Mutations in a minibinder against a DUF86 domain-containing protein

The target was a DUF86 domain-containing protein from Actinomycetota, possibly a single domain of the full protein. Its site was a mostly helical surface, where a tryptophan and several aliphatic side chains lay among acidic and basic ones.

Target sequence: MNRDALFLGEMIEAAQQVVSLASNRTSAELAADRMRRDALLWNFTVLGESAAQLSSELKSAHPHLDWSRPIQLRNRIVHGYWSIDLDILVTTAQDDLPDFLSQLRQAATPRPPSAARNGRQTET

Starting design, an 84-residue minibinder: MSLEDALSKHPSAAHKKMRKIAKEEGLSSVEDHALAFRIYKDFIPVLEEKLMERKLGDGDDYEPLSDEEFDELFDEFMRKWRAQ

Predicted complex (target, then binder):
């Protein structure tokens, strides 16, 4: 497994955890549940750090993915103000990450050869 | 290397160690991740202090830790952290 495959796998796992931890919760509920809040913050840092480790070649091959945003969110969590904006993190997790995660999984999956398409074509 | 860049370089090794430690303590995945975050937040000031000793001139330019230096610093930090 090359280094990009390793870091994409880390990103997929972290993004899945972020989606799960924020599911059906408000930012006020997460602020009051310190264990779940800290687990959410951890997975955002893993997501951003793994994105930072990806090669420029991989990122250039998938220009429709916003590689910089998870890195920026991680930097705000680690180095920024103590007032982490949970509203932004929860909105990201609930509204943006599910599609991002789906695209990450596609980027991590080798393209099937033409012969490996299902044998069904709807028409000629 | 800037202080921010040196702090950000290869923290994935620290993350892997923290996740391994949390799993060995028998915590749930939510508890494991929360513990990892708390350890990480406590370690960042330690790493920053060490990097301040490695300033290269008058600018924002610091010599990053090698992987071996990082591991040694983190292991020492963890010994103190666990003793609390």
């Amino acid at each position: 497994m090359n280094r990009d495959a390793l870091f994409l796998g880390e990103m997929i796992e972290a993004a899945q955890q972020v989606v799960s931890l924020a599911s059906n919760r408000t930012s006020a509920e997460l602020a009051a549940d310190r264990m779940r809040r800290d687990a959410l913050l951890w997975n955002f840092t893993v997501l951003g750090e793994s994105a930072a480790q990806l090669s420029s070649e991989l990122k250039s091959a998938h220009p429709h993915l916003d590689w910089s945003r998870p890195i920026q969110l991680r930097n705000r969590i680690v180095h920024g103000y103590w007032s982490i904006d949970l509203d932004i993190l929860v909105t990201t997790a609930q509204d943006d990450l599910p599609d991002f995660l789906s695209q990450l999984r596609q980027a991590a999956t080798p393209r099937p050869p033409s012969a490996a398409r299902n044998g069904r074509q709807t028409e000629t | 290397m800037s202080l921010e860049d040196a702090l950000s370089k290869h923290p994935s090794a620290a993350h892997k160690k923290m996740r391994k430690i949390a799993k060995e303590e028998g915590l749930s995945s939510v508890e494991d991740h929360a513990l990892a975050f708390r350890i990480y937040k406590d370690f960042i000031p330690v790493l920053e202090e060490k990097l301040m000793e490695r300033k290269l001139g008058d600018g924002d330019d610091y010599e990053p830790l090698s992987d071996e230096e990082f591991d040694e610093l983190f292991d020492e930090f963890m010994r103190k952290w666990r003793a609390q």

The binder met the site with its first two helices, and each step was compared with the working design, the best variant up to that point. None of these binders was made or assayed, so all structures and binding effects are predictions.

1. S8D, in the binder's first helix, was predicted to bind better. Ser8 had made a hydrogen bond to the target's Arg74, and Asp8 turned this into a salt bridge, which probably suited the arginine's positive charge better. Among other shifts, the hydrogen bond to the target's Glu49 passed from the binder's Tyr40 to its Ser12. The mutation entered the working design.

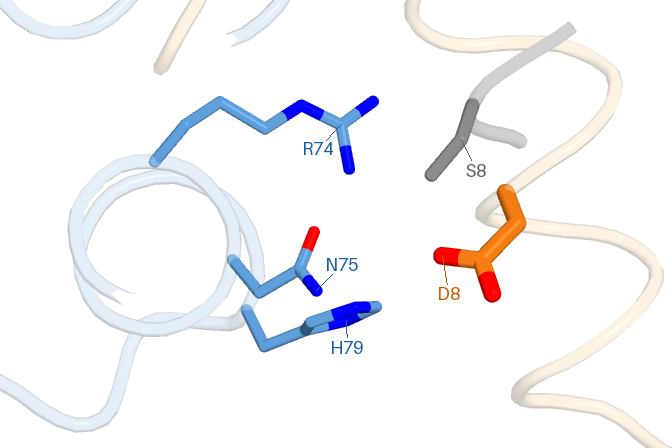
S8D is shown with target residues Arg74, Asn75 and His79, with the old side chain in gray, the new one in orange and the target's residues in blue. Throughout, dashed lines are the polar contacts of just the one model drawn; a bond that most other predictions lack is treated as absent in the text.

2. E31I, in the second helix, was predicted to destabilize the complex severely and was dropped. Both glutamate and isoleucine rested against the target's Met35, so the contacts did not explain the loss. A hydrophobic neighbor was evidently not enough reason to make this position hydrophobic.

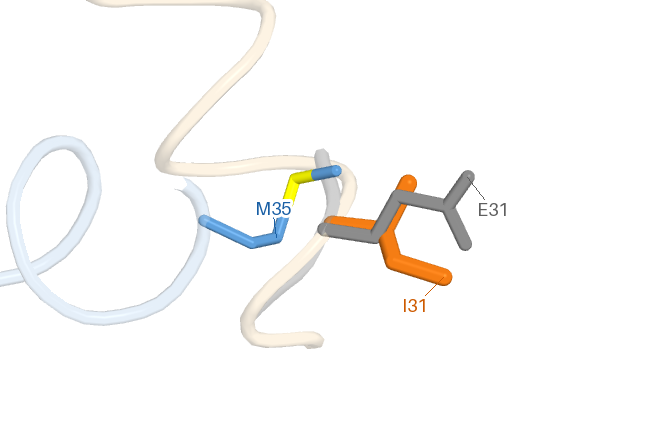
E31I is shown beside the target's Met35.

3. F37R, in the second helix, made the design far less likely to bind, by the model. Phe37 had lain against the target's Asp38, Leu41, Trp42 and Ile77, a largely nonpolar patch. The arginine variant could not be placed reliably, so its contacts were unknown, but burying a charge there would probably be costly even with Asp38 nearby. Phe37 stayed.

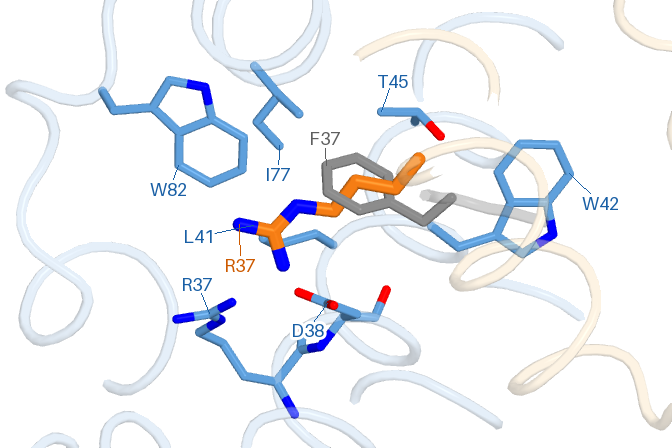
F37R is overlaid on the working design's pose, near target residues Asp38, Leu41, Trp42 and Ile77.

4. H15S, in the first helix, left predicted binding about the same. His15 had touched the target's Trp42, Thr45, Val46 and Glu49 and hydrogen-bonded to Thr45. Serine kept the packing against Trp42 and formed a hydrogen bond to Glu49, as did the binder's Tyr40, while Ser12 lost its own. The new polar contacts may have offset the lost packing. The mutation was not kept.

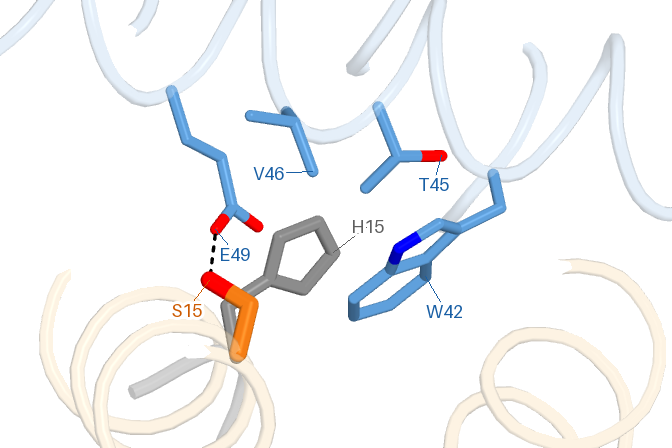
H15S is shown with target residues Trp42, Thr45, Val46 and Glu49.

5. With Y40E, in the second helix, the design was predicted to bind worse. Tyr40 had spanned the target's Trp42 and Val78, whereas glutamate reached only Trp42, and the binder's His15 lost its hydrogen bond to the target's Thr45. A charged side chain was probably a poor substitute for a ring across this nonpolar surface. Tyrosine was retained.

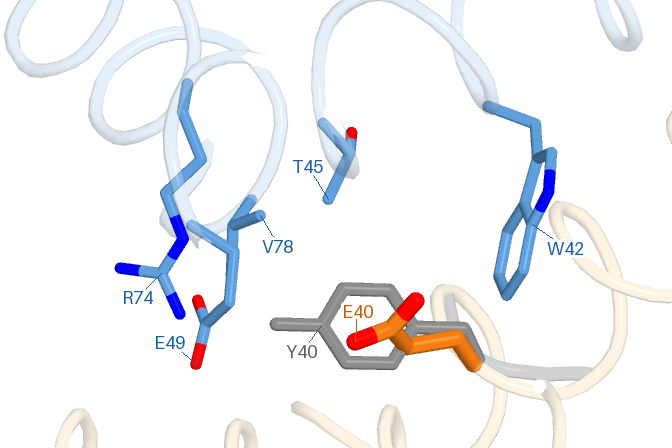
Y40E appears among target residues Trp42, Thr45, Glu49, Arg74 and Val78.

6. E31N was predicted to destabilize the complex and was set aside. Asparagine still contacted the target's Met35, so again the direct contact gave no explanation, although the binder's Lys41 lost a hydrogen bond to the backbone of the target's Ile77. Both replacements of Glu31 removed a negative charge, which may have complemented the arginines flanking Met35.

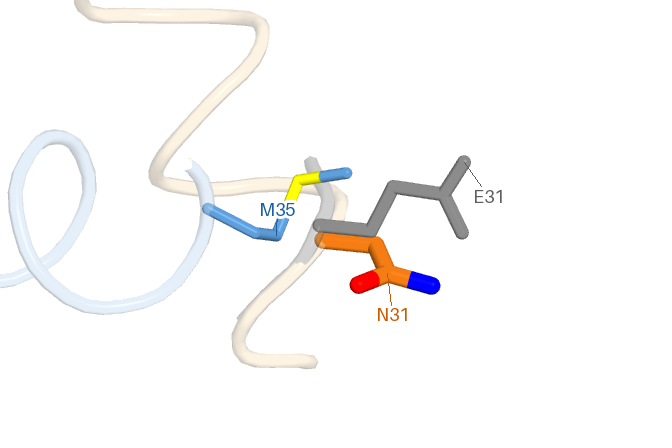
E31N is shown next to the target's Met35.

7. A34E, in the second helix, was predicted to bind far worse. Ala34 had sat against the target's Met35, Asp38 and Ala39. Glutamate lost the Ala39 contact and brought its carboxylate close to that of Asp38, making charge repulsion the likely cause. The working design kept alanine.

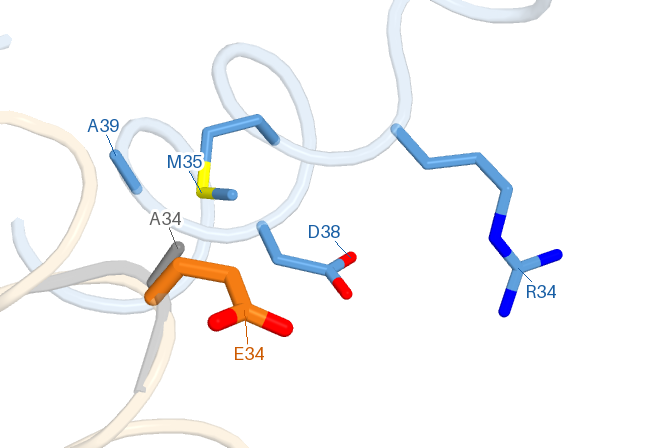
A34E is shown with target residues Arg34, Met35, Asp38 and Ala39.

8. Y40F made no appreciable difference to the predicted stability of the complex and was not adopted. Phenylalanine covered the target's Trp42 and Val78 as tyrosine had. Together with Y40E, this suggested that the ring did the useful work and the hydroxyl was dispensable.

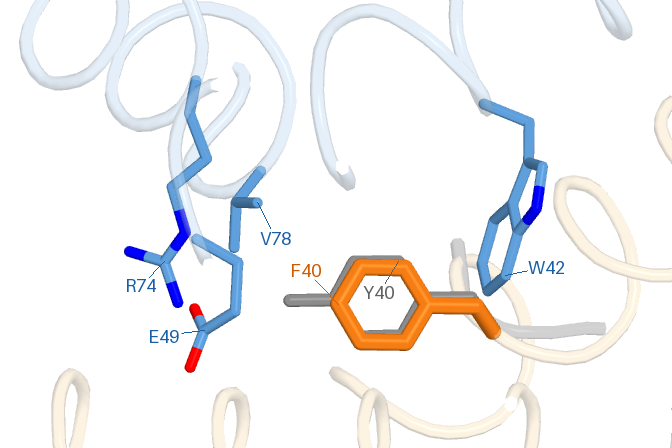
Y40F appears with target residues Trp42, Glu49, Arg74 and Val78.

9. After F37K, the design was much less likely to bind, by the model, and the mutation was discarded. No trustworthy arrangement of the complex emerged. Like arginine, lysine put a flexible, charged chain in place of a flat ring, and presumably could not reproduce its fit against the target's Leu41, Trp42 and Ile77.

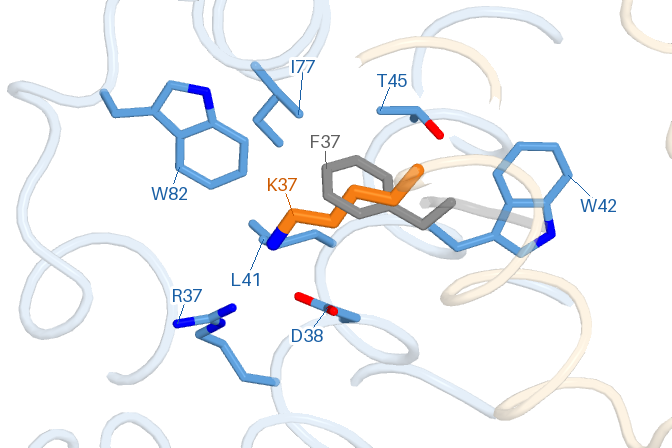
F37K is superimposed on the working design's pose, beside target residues Asp38, Leu41, Trp42 and Ile77.

10. A34Y was predicted to bind about as well as the working design, which stayed unchanged. Tyrosine kept contact with the target's Met35 and Asp38 and exchanged Ala39 for the target's Arg34. That so large a residue was tolerated suggested that the trouble with A34E had been charge more than size.

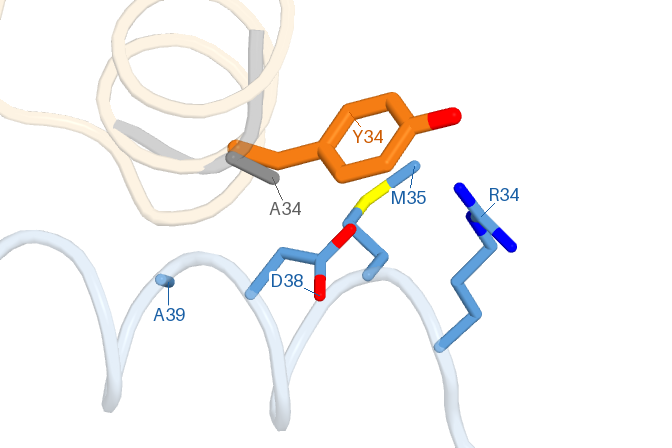
A34Y is shown among target residues Arg34, Met35, Asp38 and Ala39.

11. R19I, in the first helix, had little effect on predicted binding and was not carried forward. Arg19 had formed salt bridges with the target's Glu10 and Glu13 in the starting design, but in the working design it lay against Trp42 and Val46. Isoleucine preserved that packing and also touched the target's Glu49, which gained a salt bridge from the binder's Lys16. Losses elsewhere, including the contact of the binder's Tyr40 with Trp42, may have cancelled these gains.

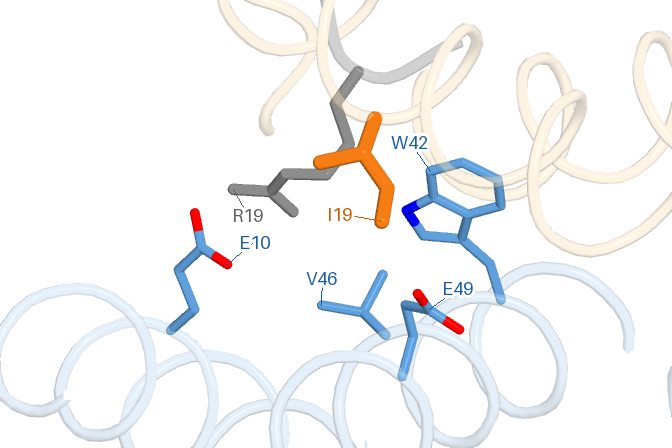
R19I is shown with target residues Glu10, Trp42, Val46 and Glu49.

12. F37N was predicted to destabilize the complex greatly and was rejected. The binder's placement was again too uncertain for contacts to be read. Because asparagine is neutral, positive charge alone could not account for the results at this position, and the common cause was more probably the loss of the large hydrophobic ring.

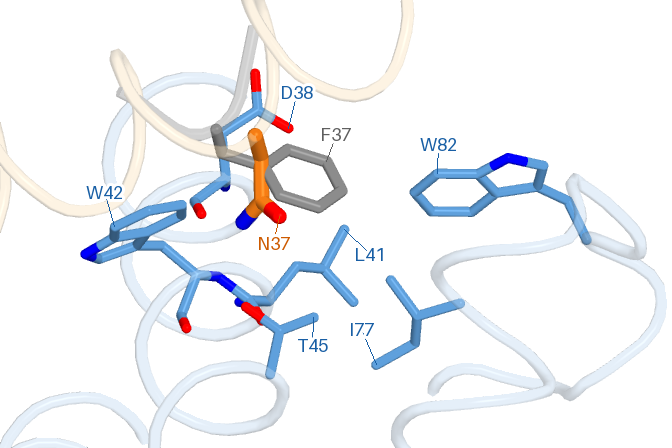
F37N is laid onto the working design's pose, near target residues Asp38, Leu41, Trp42 and Ile77.

13. A36L, in the second helix, was predicted to stabilize the complex. Alanine and leucine both contacted the target's Trp42, so the position gained no new partner, but the larger side chain plausibly covered more of the indole ring. The working design became S8D+A36L.

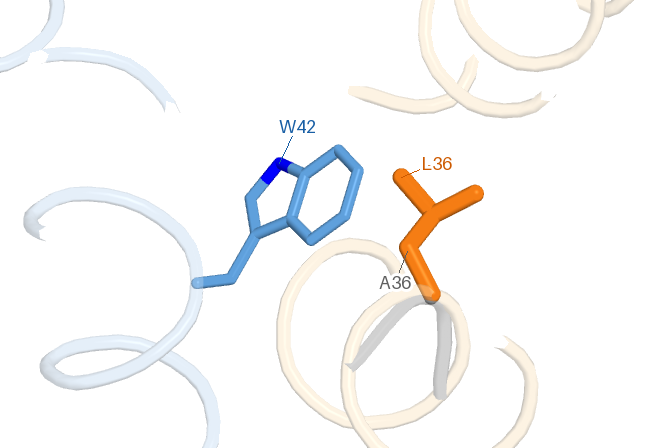
A36L is shown beside the target's Trp42.

14. H15F was predicted to bind worse, so histidine remained. Phenylalanine touched the same target residues, Trp42, Thr45, Val46 and Glu49, but could not hydrogen-bond to Thr45, and the binder's Arg19 lost contact with Trp42. Since serine had been tolerated, a hydrogen-bonding group seemed to matter more here than a ring.

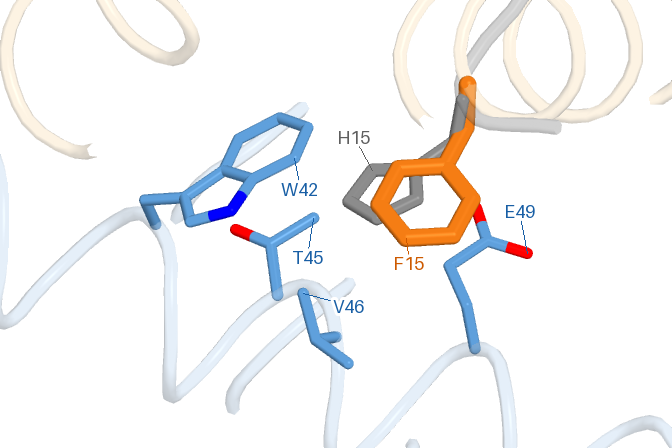
H15F appears with target residues Trp42, Thr45, Val46 and Glu49.

15. P11A, in the first helix, made the design more likely to bind, by the model. Neither proline nor alanine did more than graze the target, but their neighbors gained contacts: the binder's Leu7 met the target's His79, and the target's Arg74 gained a backbone hydrogen bond with Asp8 and a hydrogen bond with Ser12. Proline disrupts helical hydrogen bonding, so its removal may have let this stretch settle against the target. The binder's Lys41 lost its hydrogen bonds to the backbone of the target's Ile77 and Val78. P11A joined the working design.

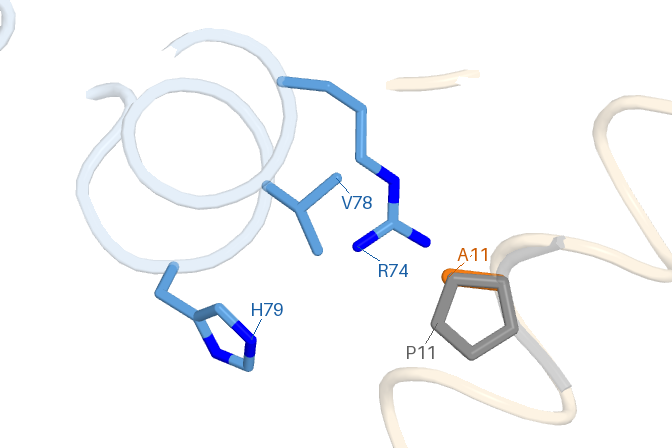
P11A is shown with target residues Arg74, Val78 and His79.

16. V30A, in the second helix, left the design about equally likely to bind, by the model, and was not kept. Valine had leaned on the target's Leu21, while alanine only brushed Leu21, Met35 and Ala39. That packing apparently contributed little.

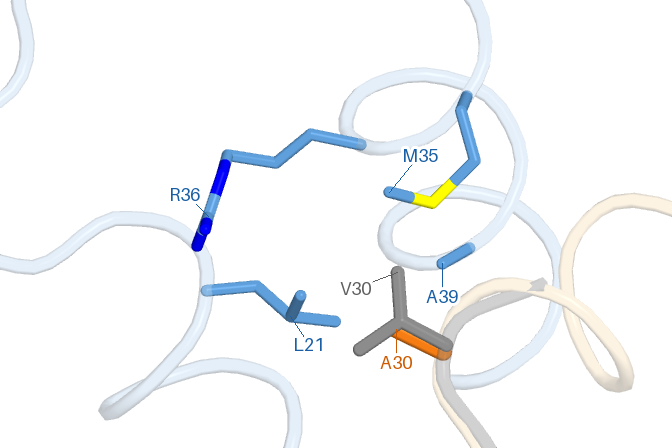
V30A is shown near target residues Leu21, Met35, Arg36 and Ala39.

17. K23E, in the first helix, was predicted to bind about the same. Neither side chain held a lasting contact with the target, which probably explained why reversing the charge mattered so little. Lys23 was left in place.

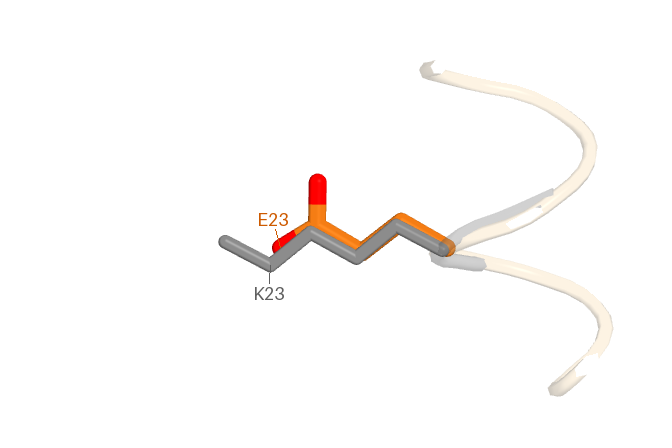
K23E is shown with no target residue close enough to be drawn.

The best design overall was S8D+P11A+A36L. It was predicted to bind far better than the starting design, and its interface was modelled with confidence.

Final sequence: MSLEDALDKHASAAHKKMRKIAKEEGLSSVEDHALLFRIYKDFIPVLEEKLMERKLGDGDDYEPLSDEEFDELFDEFMRKWRAQ

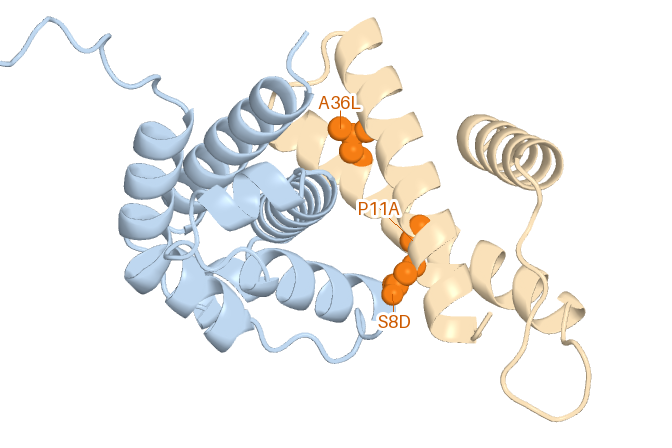
The whole final complex is shown with the target in pale blue, the binder in pale orange and the side chains of S8D+P11A+A36L as orange spheres.

The predictions favored a binder that surrounded the target's Trp42 with hydrophobic side chains from its second helix: phenylalanine at position 37, also reaching the target's Leu41 and Ile77; an aromatic ring at 40, extending to the target's Val78; and leucine over alanine at 36. In the first helix, they favored aspartate at 8 opposite the target's Arg74, alanine over proline at 11, and a hydrogen-bonding side chain at 15 near the target's Thr45 and Glu49. Binder positions 19, 23 and 30 tolerated the one substitution tried at each, and 34 accepted either alanine or tyrosine. The predictions argued against charged or polar residues at 37, glutamate at 40, phenylalanine at 15, replacing Glu31 with a neutral residue, and placing an acid at 34 beside the target's Asp38.